# Fitting a nanobody to MgrA

A largely helical protein surface poses a mixed chemical problem. Nonpolar side chains that gain from being covered lie among polar and charged ones, which give up water readily only when offered another partner. A binder has to satisfy both kinds in one orientation. Here the target is the HTH-type transcriptional regulator MgrA from Planctomycetia, possibly just one domain of it, and the binder is a nanobody of 117 residues.

Target sequence: MTVDDTISMRLRRAYLTMHRAAQAHFAEFGVTVDQYVLLSVLADAEGIIQTELSERMSSDANTIGAMLRLLEQKQLVRREASETDRRAQRVYLTTIGKRLQKKLVRHSSQIHQTLEAALTPRKKQTLMKGLEEITQALQ

Starting nanobody: QVQLQESGGGLVQPGGSLRLSCAASGSILSFDVLGWYRQAPGKQRELVAAIDSGSGTYYADSVKGRFTISRDNAKNTVYLQMNSLKPEDTAVYYCTALRFPGGAKYWGQGTQVTVSS

In silico complex, binder last:
């Protein structure tokens, strides 16, 4: 068995390939793919505490802080101090951020359409179950 | 593992300029955020400047208008042009590169910048 035949390396290769394609696409809208993911998390959870956002992004405070400063400079997000702990910051989409996030969702469908076309419905369902089982096994 | 190596630090007089370089062992296009932090003796490390792949930039208020972050994708290098240097800019400057998901974060070893008469 080579390293390339492991489940982990196959997941890594597939993910990085998809990530590169998405990154080139989102650059046309002035954001990175991970900035798009962050905006999408905020669309689901407005006012999330910054430390909680870090956990949802599987990232650390310094990385999320740098990302938020870039997004604030672009006027896509804003932060407010929490009433109960002024060191805790809540993160919101701006009106511009909400509009851009919705636009990015519409334009992200090309990659998802490519993935859907690459797999039969049965293979897709089996893959989705397998990915969920792997995630749960490693929790 | 990506390696980052800073260069261009040194001793400079107030009002002078320096250009820091950060060479990456791989393509910088694979990172979402590239940046510079600094740490002065007895102080917390602070983000000085950041640049993303969409050409967005961020600068700390203390350096805005004086420092410029840029990148050369062909050379896999990030630069910090520091003009109008002040003694309070004295610090070790660290290059960083961030990749999602998982928040992979890479740090250079740091380069000393000293602004003194």
């Amino acid at each position: 068995m080579t390293v390339d035949d492991t489940i982990s390396m196959r997941l890594r290769r597939a993910y990085l390939t998809m990530h590169r394609a998405a990154q080139a696409h989102f650059a046309e809208f002035g954001v990175t793919v991970d900035q798009y993911v962050l905006l999408s998390v905020l669309a689901d959870a407005e006012g999330i505490i910054q430390t909680e956002l870090s956990e949802r992004m599987s990232s650390d405070a310094n990385t999320i802080g740098a990302m938020l400063r870039l997004l604030e400079q672009k006027q896509l997000v804003r932060r407010e101090a929490s009433e109960t702990d002024r060191r805790a910051q809540r993160v919101y989409l701006t009106t511009i951020g909400k509009r851009l996030q919705k636009k990015l969702v519409r334009h992200s469908s090309q990659i998802h359409q490519t993935l859907e076309a690459a797999l039969t419905p049965r293979k897709k369902q089996t893959l989705m179950k397998g990915l969920e089982e792997i995630t749960q096994a490693l929790q | 593992q990506v390696q980052l190596q800073e260069s261009g630090g040194g001793l400079v007089q107030p009002g002078g300029s320096l250009r820091l370089s950060c060479a990456a062992s791989g393509s910088i296009l694979s990172f979402d955020v590239l940046g510079w932090y600094r740490q002065a003796p007895g102080k917390q490390r602070e983000l000085v400047a950041a640049i993303d792949s969409g050409s967005g930039t961020y600068y700390a208020d203390s350096v805005k208008g004086r420092f410029t972050i840029s990148r050369d994708n062909a050379k896999n290098t990030v630069y910090l042009q520091m003009n109008s240097l002040k003694p309070e800019d004295t610090a070790v400057y660290y290059c960083t590169a961030l990749r999602f998901p998982g928040g992979a974060k890479y740090w250079g070893q740091g380069t000393q910048v000293t602004v003194s008469s």

Every structure and outcome here is computed, and none of these nanobodies has been made or tested. Residues are numbered sequentially along each chain, not by an antibody scheme. A script chooses the mutations and applies them to the incumbent, the best design so far. At first that is the starting nanobody, which the model cannot place reliably on the target.

## Side chains across the three CDR loops

What happens with V33L + Y58Q, which lengthens a nonpolar side chain in CDR1 and trades an aromatic ring for an amide in CDR2?

Result: The mutant is less likely to bind, by the model. Neither it nor the incumbent has a dependable position on the target, so no particular contact can be blamed.

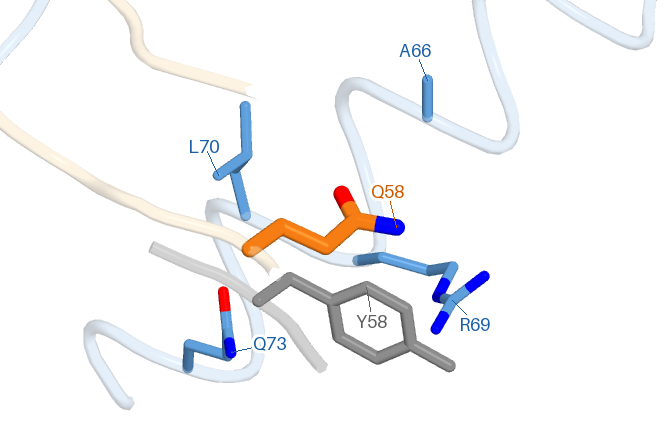
Binder mutation Y58Q with target A66, R69, L70 and Q73; in close-ups the old side chain is gray, the new one orange and the target's residues blue. Each close-up shows one of several predicted models, with close polar atoms joined by dashes; the discussion ignores those that don't recur across predictions.

How does the nanobody fare with S53H + G103A, adding a ring to CDR2 and a methyl group to CDR3?

Result: Predicted binding becomes less likely. Histidine takes more room than serine and alanine restricts the backbone more than glycine, but with the placement still uncertain, neither effect can be tied to the outcome.

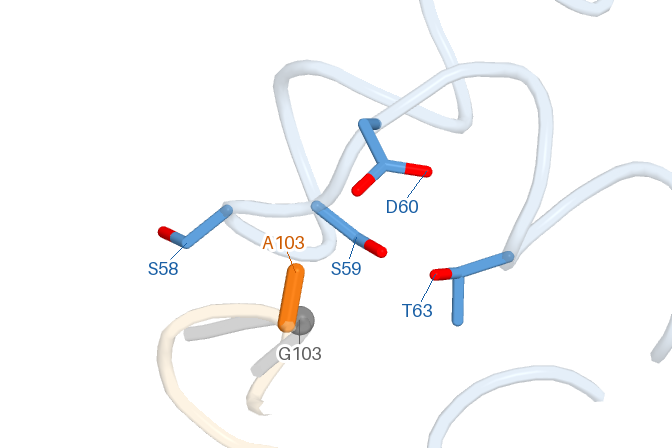
Binder mutation G103A with target S58, S59, D60 and T63.

What about D32S + V33L, which removes a negative charge from CDR1 and enlarges the residue beside it?

Result: The model rates this mutant less likely to bind, and again finds no trustworthy orientation. Leucine at binder position 33 has now appeared in two losing mutants, though never alone.

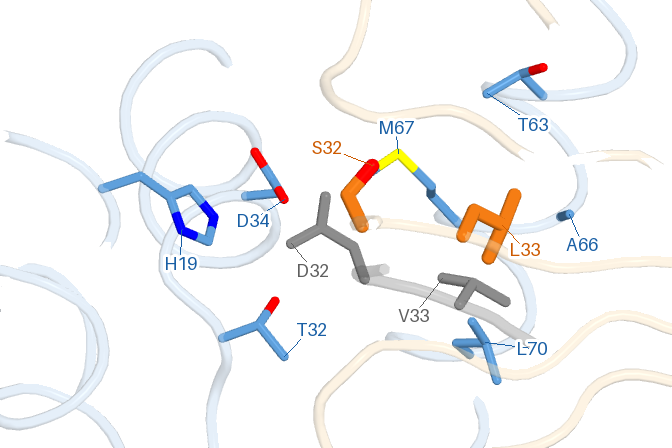
Binder mutations D32S + V33L with target H19, T32, D34, T63, A66, M67 and L70.

Does D52V + G103T, placing branched side chains in CDR2 and CDR3, change the picture?

Result: Binding is less likely, by the model. The binder loses a carboxylate and a flexible glycine together, and the complex is too uncertain to show which matters.

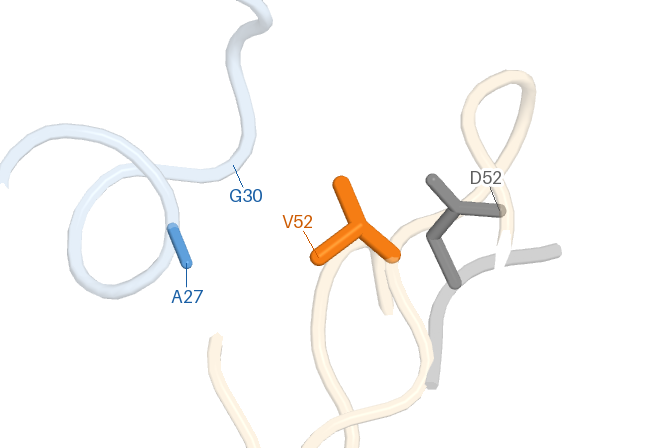
Binder mutation D52V with target A27 and G30, the old binder laid onto the new pose.

What comes of Y58D + G103A, with an acid replacing the CDR2 tyrosine and alanine again in CDR3?

Result: This mutant is also predicted to be less likely to bind. Aspartate offers little of tyrosine's broad surface, but there are no reliable contacts to confirm that as the cause.

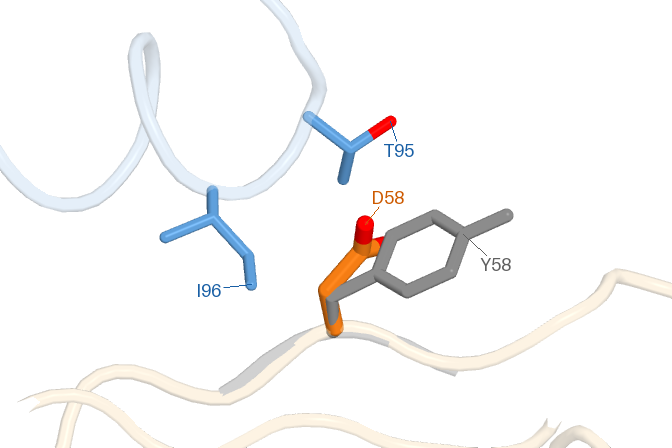
Binder mutation Y58D with target T95 and I96, the old binder laid onto the new pose.

How does Y58M do alone, exchanging the ring for a flexible nonpolar chain?

Result: The modelled likelihood of binding falls. The placement stays unresolved, but this time the loss belongs to one mutation, which suggests that nonpolar bulk is not enough to replace the binder's tyrosine.

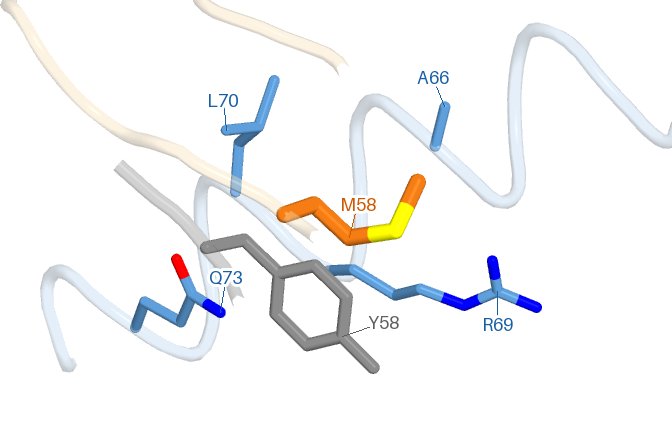
Binder mutation Y58M with target A66, R69, L70 and Q73.

And D52Q alone, a longer, neutral side chain in place of the CDR2 aspartate?

Result: By the model, it is less likely to bind. Glutamine can still form hydrogen bonds, so aspartate's charge or shorter reach may matter, though no settled complex shows how. The starting nanobody remains the incumbent.

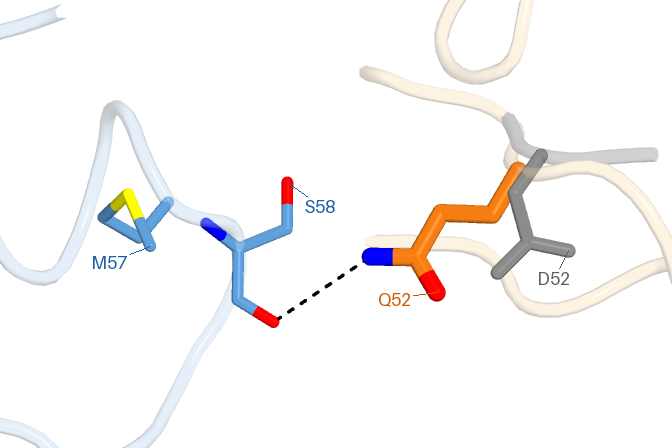
Binder mutation D52Q with target M57 and S58, the old binder laid onto the new pose.

## CDR3 and its CDR2 neighbors

What does K105S do, replacing a long, positive CDR3 side chain with a small hydroxyl?

Result: The mutant is far more likely to bind, by the model, and becomes the incumbent. The nanobody now takes a credible position, with its S105 hydrogen-bonded to target D60, a loop residue.

Charge alone would suggest lysine as the natural partner for that aspartate. A plausible reading is that the approach is too close for so long a side chain, while serine fits and still donates a hydrogen bond.

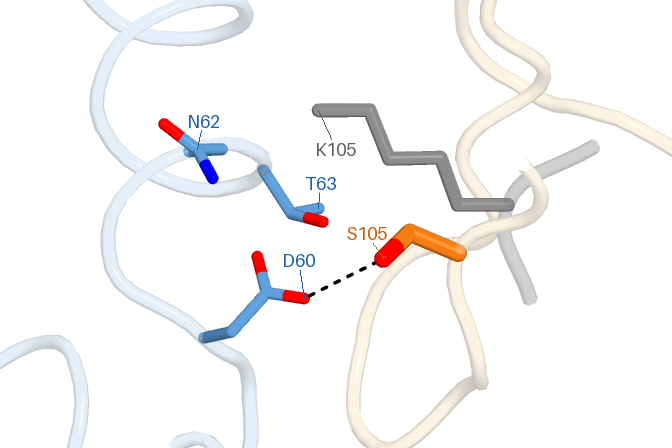
Binder mutation K105S with target D60, N62 and T63.

With S105 in place, what follows from S53F + F100L, which adds a ring to CDR2 and takes one from CDR3?

Result: The mutant is about as likely to bind, by the model, and the incumbent stays. Binder F100 lies against target D34, L38, M57, S59, T63, I64 and M67, and leucine keeps all of these but L38 and S59. Binder S53 grazes target Q23 and T32, whereas phenylalanine grazes only T32.

Elsewhere, binder D32 comes to rest on target M67, and the backbone hydrogen bond between binder G102 and target M57 disappears. Either these changes offset each other or none matters much.

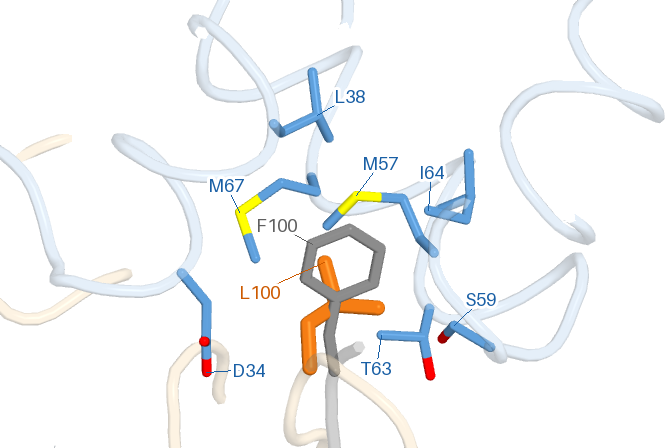
Binder mutation F100L with target D34, L38, M57, S59, T63, I64 and M67.

How does CDR2 take G56V + Y58L, two aliphatic substitutions close together?

Result: Predicted binding is far less likely. In the incumbent, binder Y58 lies against target R69 and L70 and hydrogen-bonds to R69, while binder G56 skims target L70 and K74. The mutant has no dependable placement at all.

Tyrosine suits this helix because its flat ring can cover leucine and arginine's carbon chain while its hydroxyl meets a polar group. Losing that combination would fit the earlier Y58 mutants too, but valine could also crowd the interface or strain the loop.

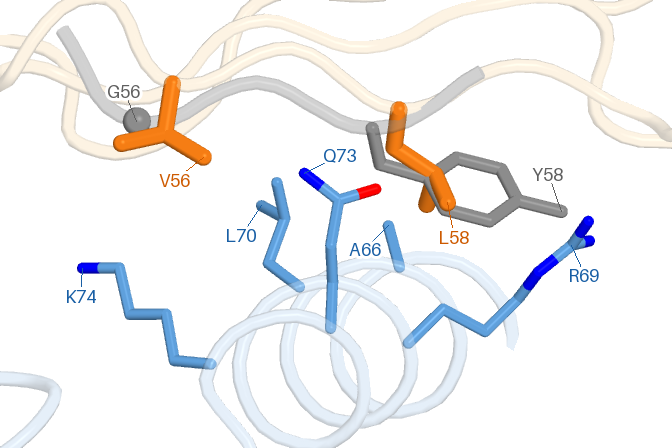
Binder mutations G56V + Y58L with target A66, R69, L70, Q73 and K74.

What is the effect of S53H + P101S, pairing histidine in CDR2 with the removal of a rigid CDR3 proline?

Result: The model sees essentially no change in the likelihood of binding, so the incumbent stands. Binder H53 sits more fully against target T32 than serine does. Binder P101 rests on target M57, but S101 only brushes target S58, and the backbone bond from binder G102 to M57 is again lost. That bond appears dispensable, unless other changes compensate.

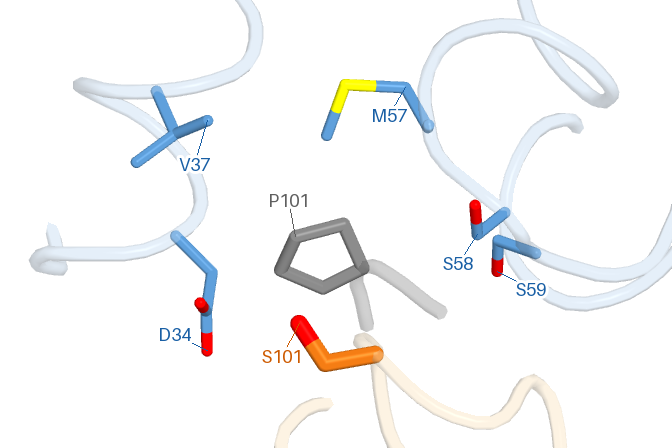
Binder mutation P101S with target D34, V37, M57, S58 and S59.

## In and around CDR2

What happens with D52N + L98I, two conservative swaps in CDR2 and CDR3?

Result: This mutant is far less likely to bind, by the model. The incumbent's D52 nestles against target T32, hydrogen-bonds to target Q35 and forms a salt bridge with target K74. Its L98 leans on target T63. After the swaps, the model can no longer place the nanobody reliably.

Asparagine has nearly aspartate's shape but cannot form a salt bridge, making the lost charge a reasonable suspect. Isoleucine's different branching may contribute.

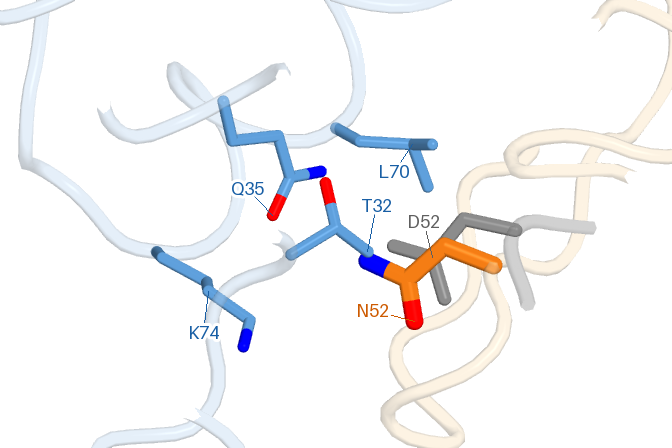
Binder mutation D52N with target T32, Q35, L70 and K74.

Does D52L + G103D, which takes an acid out of CDR2 and puts one into CDR3, behave differently?

Result: Here too, modelled binding is far less likely, and the orientation becomes uncertain. Leucine cannot make binder D52's polar bonds with target Q35 and K74. Binder G103 lightly touches target S58 and S59, so aspartate there might be crowded or repelled by nearby target D60. Either mutation could be responsible, but every replacement of D52 has removed its charge, and each of those mutants has lost.

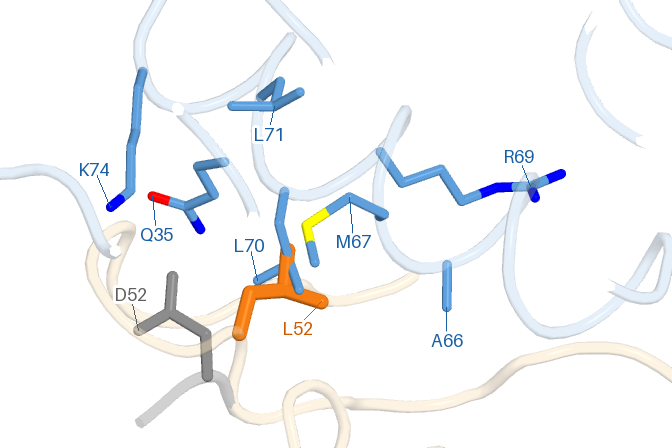
Binder mutation D52L with target Q35, A66, M67, R69, L70, L71 and K74, the mutant laid onto the earlier design's pose.

What about S55G, which strips a small side chain from CDR2?

Result: The predicted chance of binding stays much the same, and the mutation is not kept. Neither serine nor glycine makes lasting contact with the target, which probably explains the indifference.

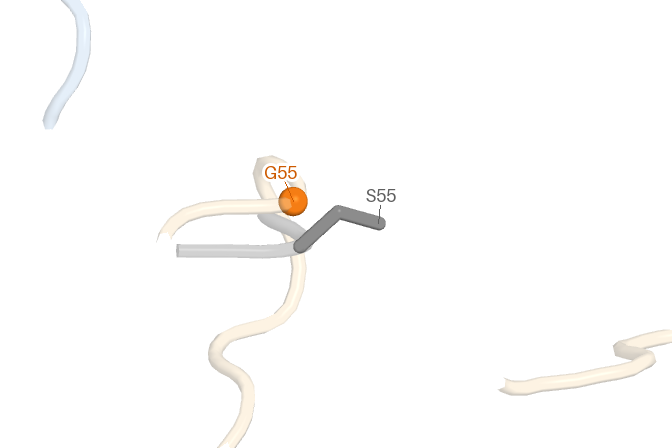
Binder mutation S55G, with no target residue close enough to be drawn.

## CDR1 and CDR3

How does R99D + A104T fare, reversing a charge and adding a hydroxyl within CDR3?

Result: It is more likely to bind, by the model, and takes over as incumbent. Binder position 99 only grazes target T63, before and after. Binder T104 just reaches target D60, whereas alanine has no steady partner.

The clearer changes lie elsewhere: binder D32 gains a hydrogen bond to target T32, and binder S105 gains one to target T63. The mutations may help by adjusting how the loops sit, though their contributions cannot be separated.

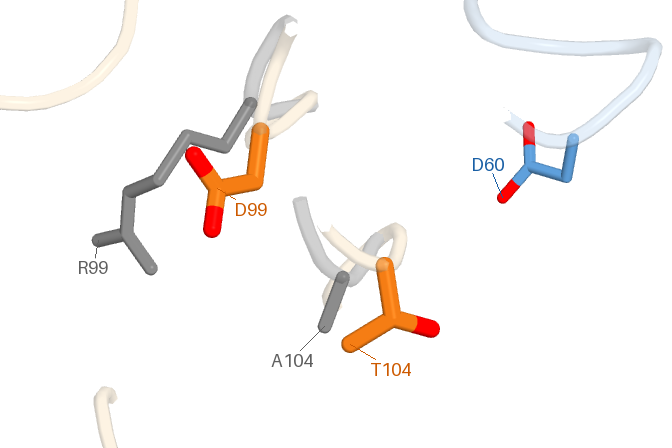
Binder mutations R99D + A104T with target D60.

Building on that, what does V33I + F100G do, adding a carbon in CDR1 and removing a whole side chain from CDR3?

Result: The model finds this mutant more likely to bind, making it the new incumbent. Binder I33 keeps valine's contacts with target M67 and L70 and extends to target A66, a nonpolar patch well suited to isoleucine. Binder D52 also settles against target L70.

There are apparent costs. G100 gives up all of phenylalanine's contacts, binder D32 loses its hydrogen bond to target T32 and its packing against target D34, and the backbone bond from binder G102 to target M57 goes. Binder D99 now presses against target D34, bringing like charges together.

Better packing on the helix or a more flexible CDR3 might outweigh all this, but the contacts do not fully explain the gain, and neither mutation is tested alone.

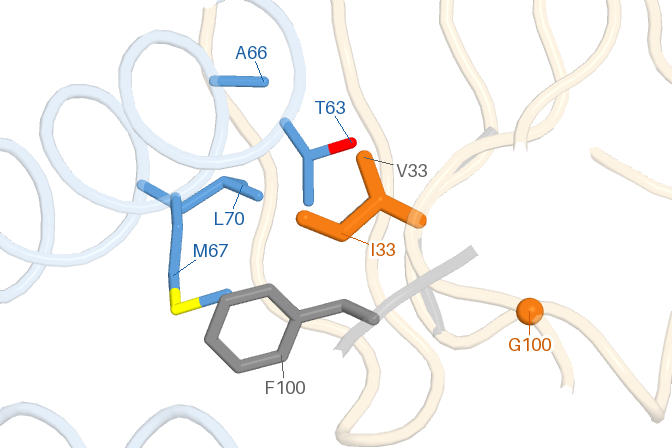
Binder mutations V33I + F100G with target T63, A66, M67 and L70, the old binder laid onto the new pose.

What follows from I33L + G102V, which shifts a branch point in CDR1 and fills out a CDR3 glycine?

Result: The mutant is far less likely to bind, by the model, and the incumbent is retained. Binder L33 still meets target A66 and L70 but loses M67. Binder G102 brushes target Y15, while valine has no lasting contact.

Leucine may fit the patch less well than side chains that branch next to the backbone, which would agree with both V33L mutants. Valine at 102 could equally disturb a loop shape that needs glycine.

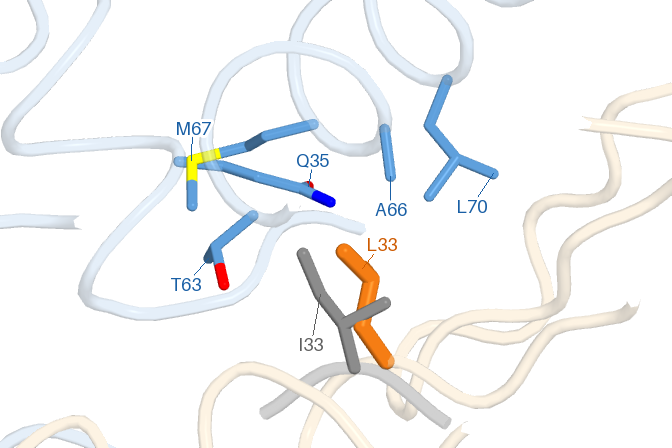
Binder mutation I33L with target Q35, T63, A66, M67 and L70.

## What this target wants from a binder

The best design carries V33I + R99D + F100G + A104T + K105S. By the model it is far more likely to bind than the starting nanobody, although its predicted interface is only moderately confident.

Final nanobody: QVQLQESGGGLVQPGGSLRLSCAASGSILSFDILGWYRQAPGKQRELVAAIDSGSGTYYADSVKGRFTISRDNAKNTVYLQMNSLKPEDTAVYYCTALDGPGGTSYWGQGTQVTVSS

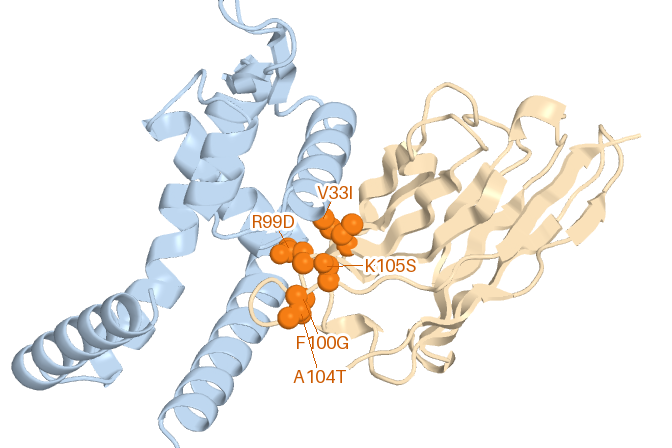
The whole final complex, with the target pale blue, the binder pale orange and the side chains that differ from the start as orange spheres.

The predictions favor covering the target helix that carries A66, M67, R69 and L70. Binder I33 supplies a branched nonpolar side chain there and Y58 an aromatic ring, supported by A50 and framework L47.

Around that patch, they favor short polar side chains. A small hydroxyl at binder position 105, bonded to target D60, has the clearest support from a single mutation. Aspartate at binder position 52 pairs with target Q35 and K74. Binder D32 and S53 hydrogen-bond to target H19 and Q23 respectively, while binder P101 rests on target L16 and framework W107 on target N62.

The predictions argue against lysine at binder position 105 and against replacing D52 or Y58. Evidence from paired mutations also discourages leucine at 33 and larger residues at glycines 56, 102 and 103. Positions 53, 55 and 101 look more tolerant, and position 100 needs no ring. Binder D32 and D99 both sit near the like charge of target D34, an arrangement the model tolerates but gives no clear reason to copy.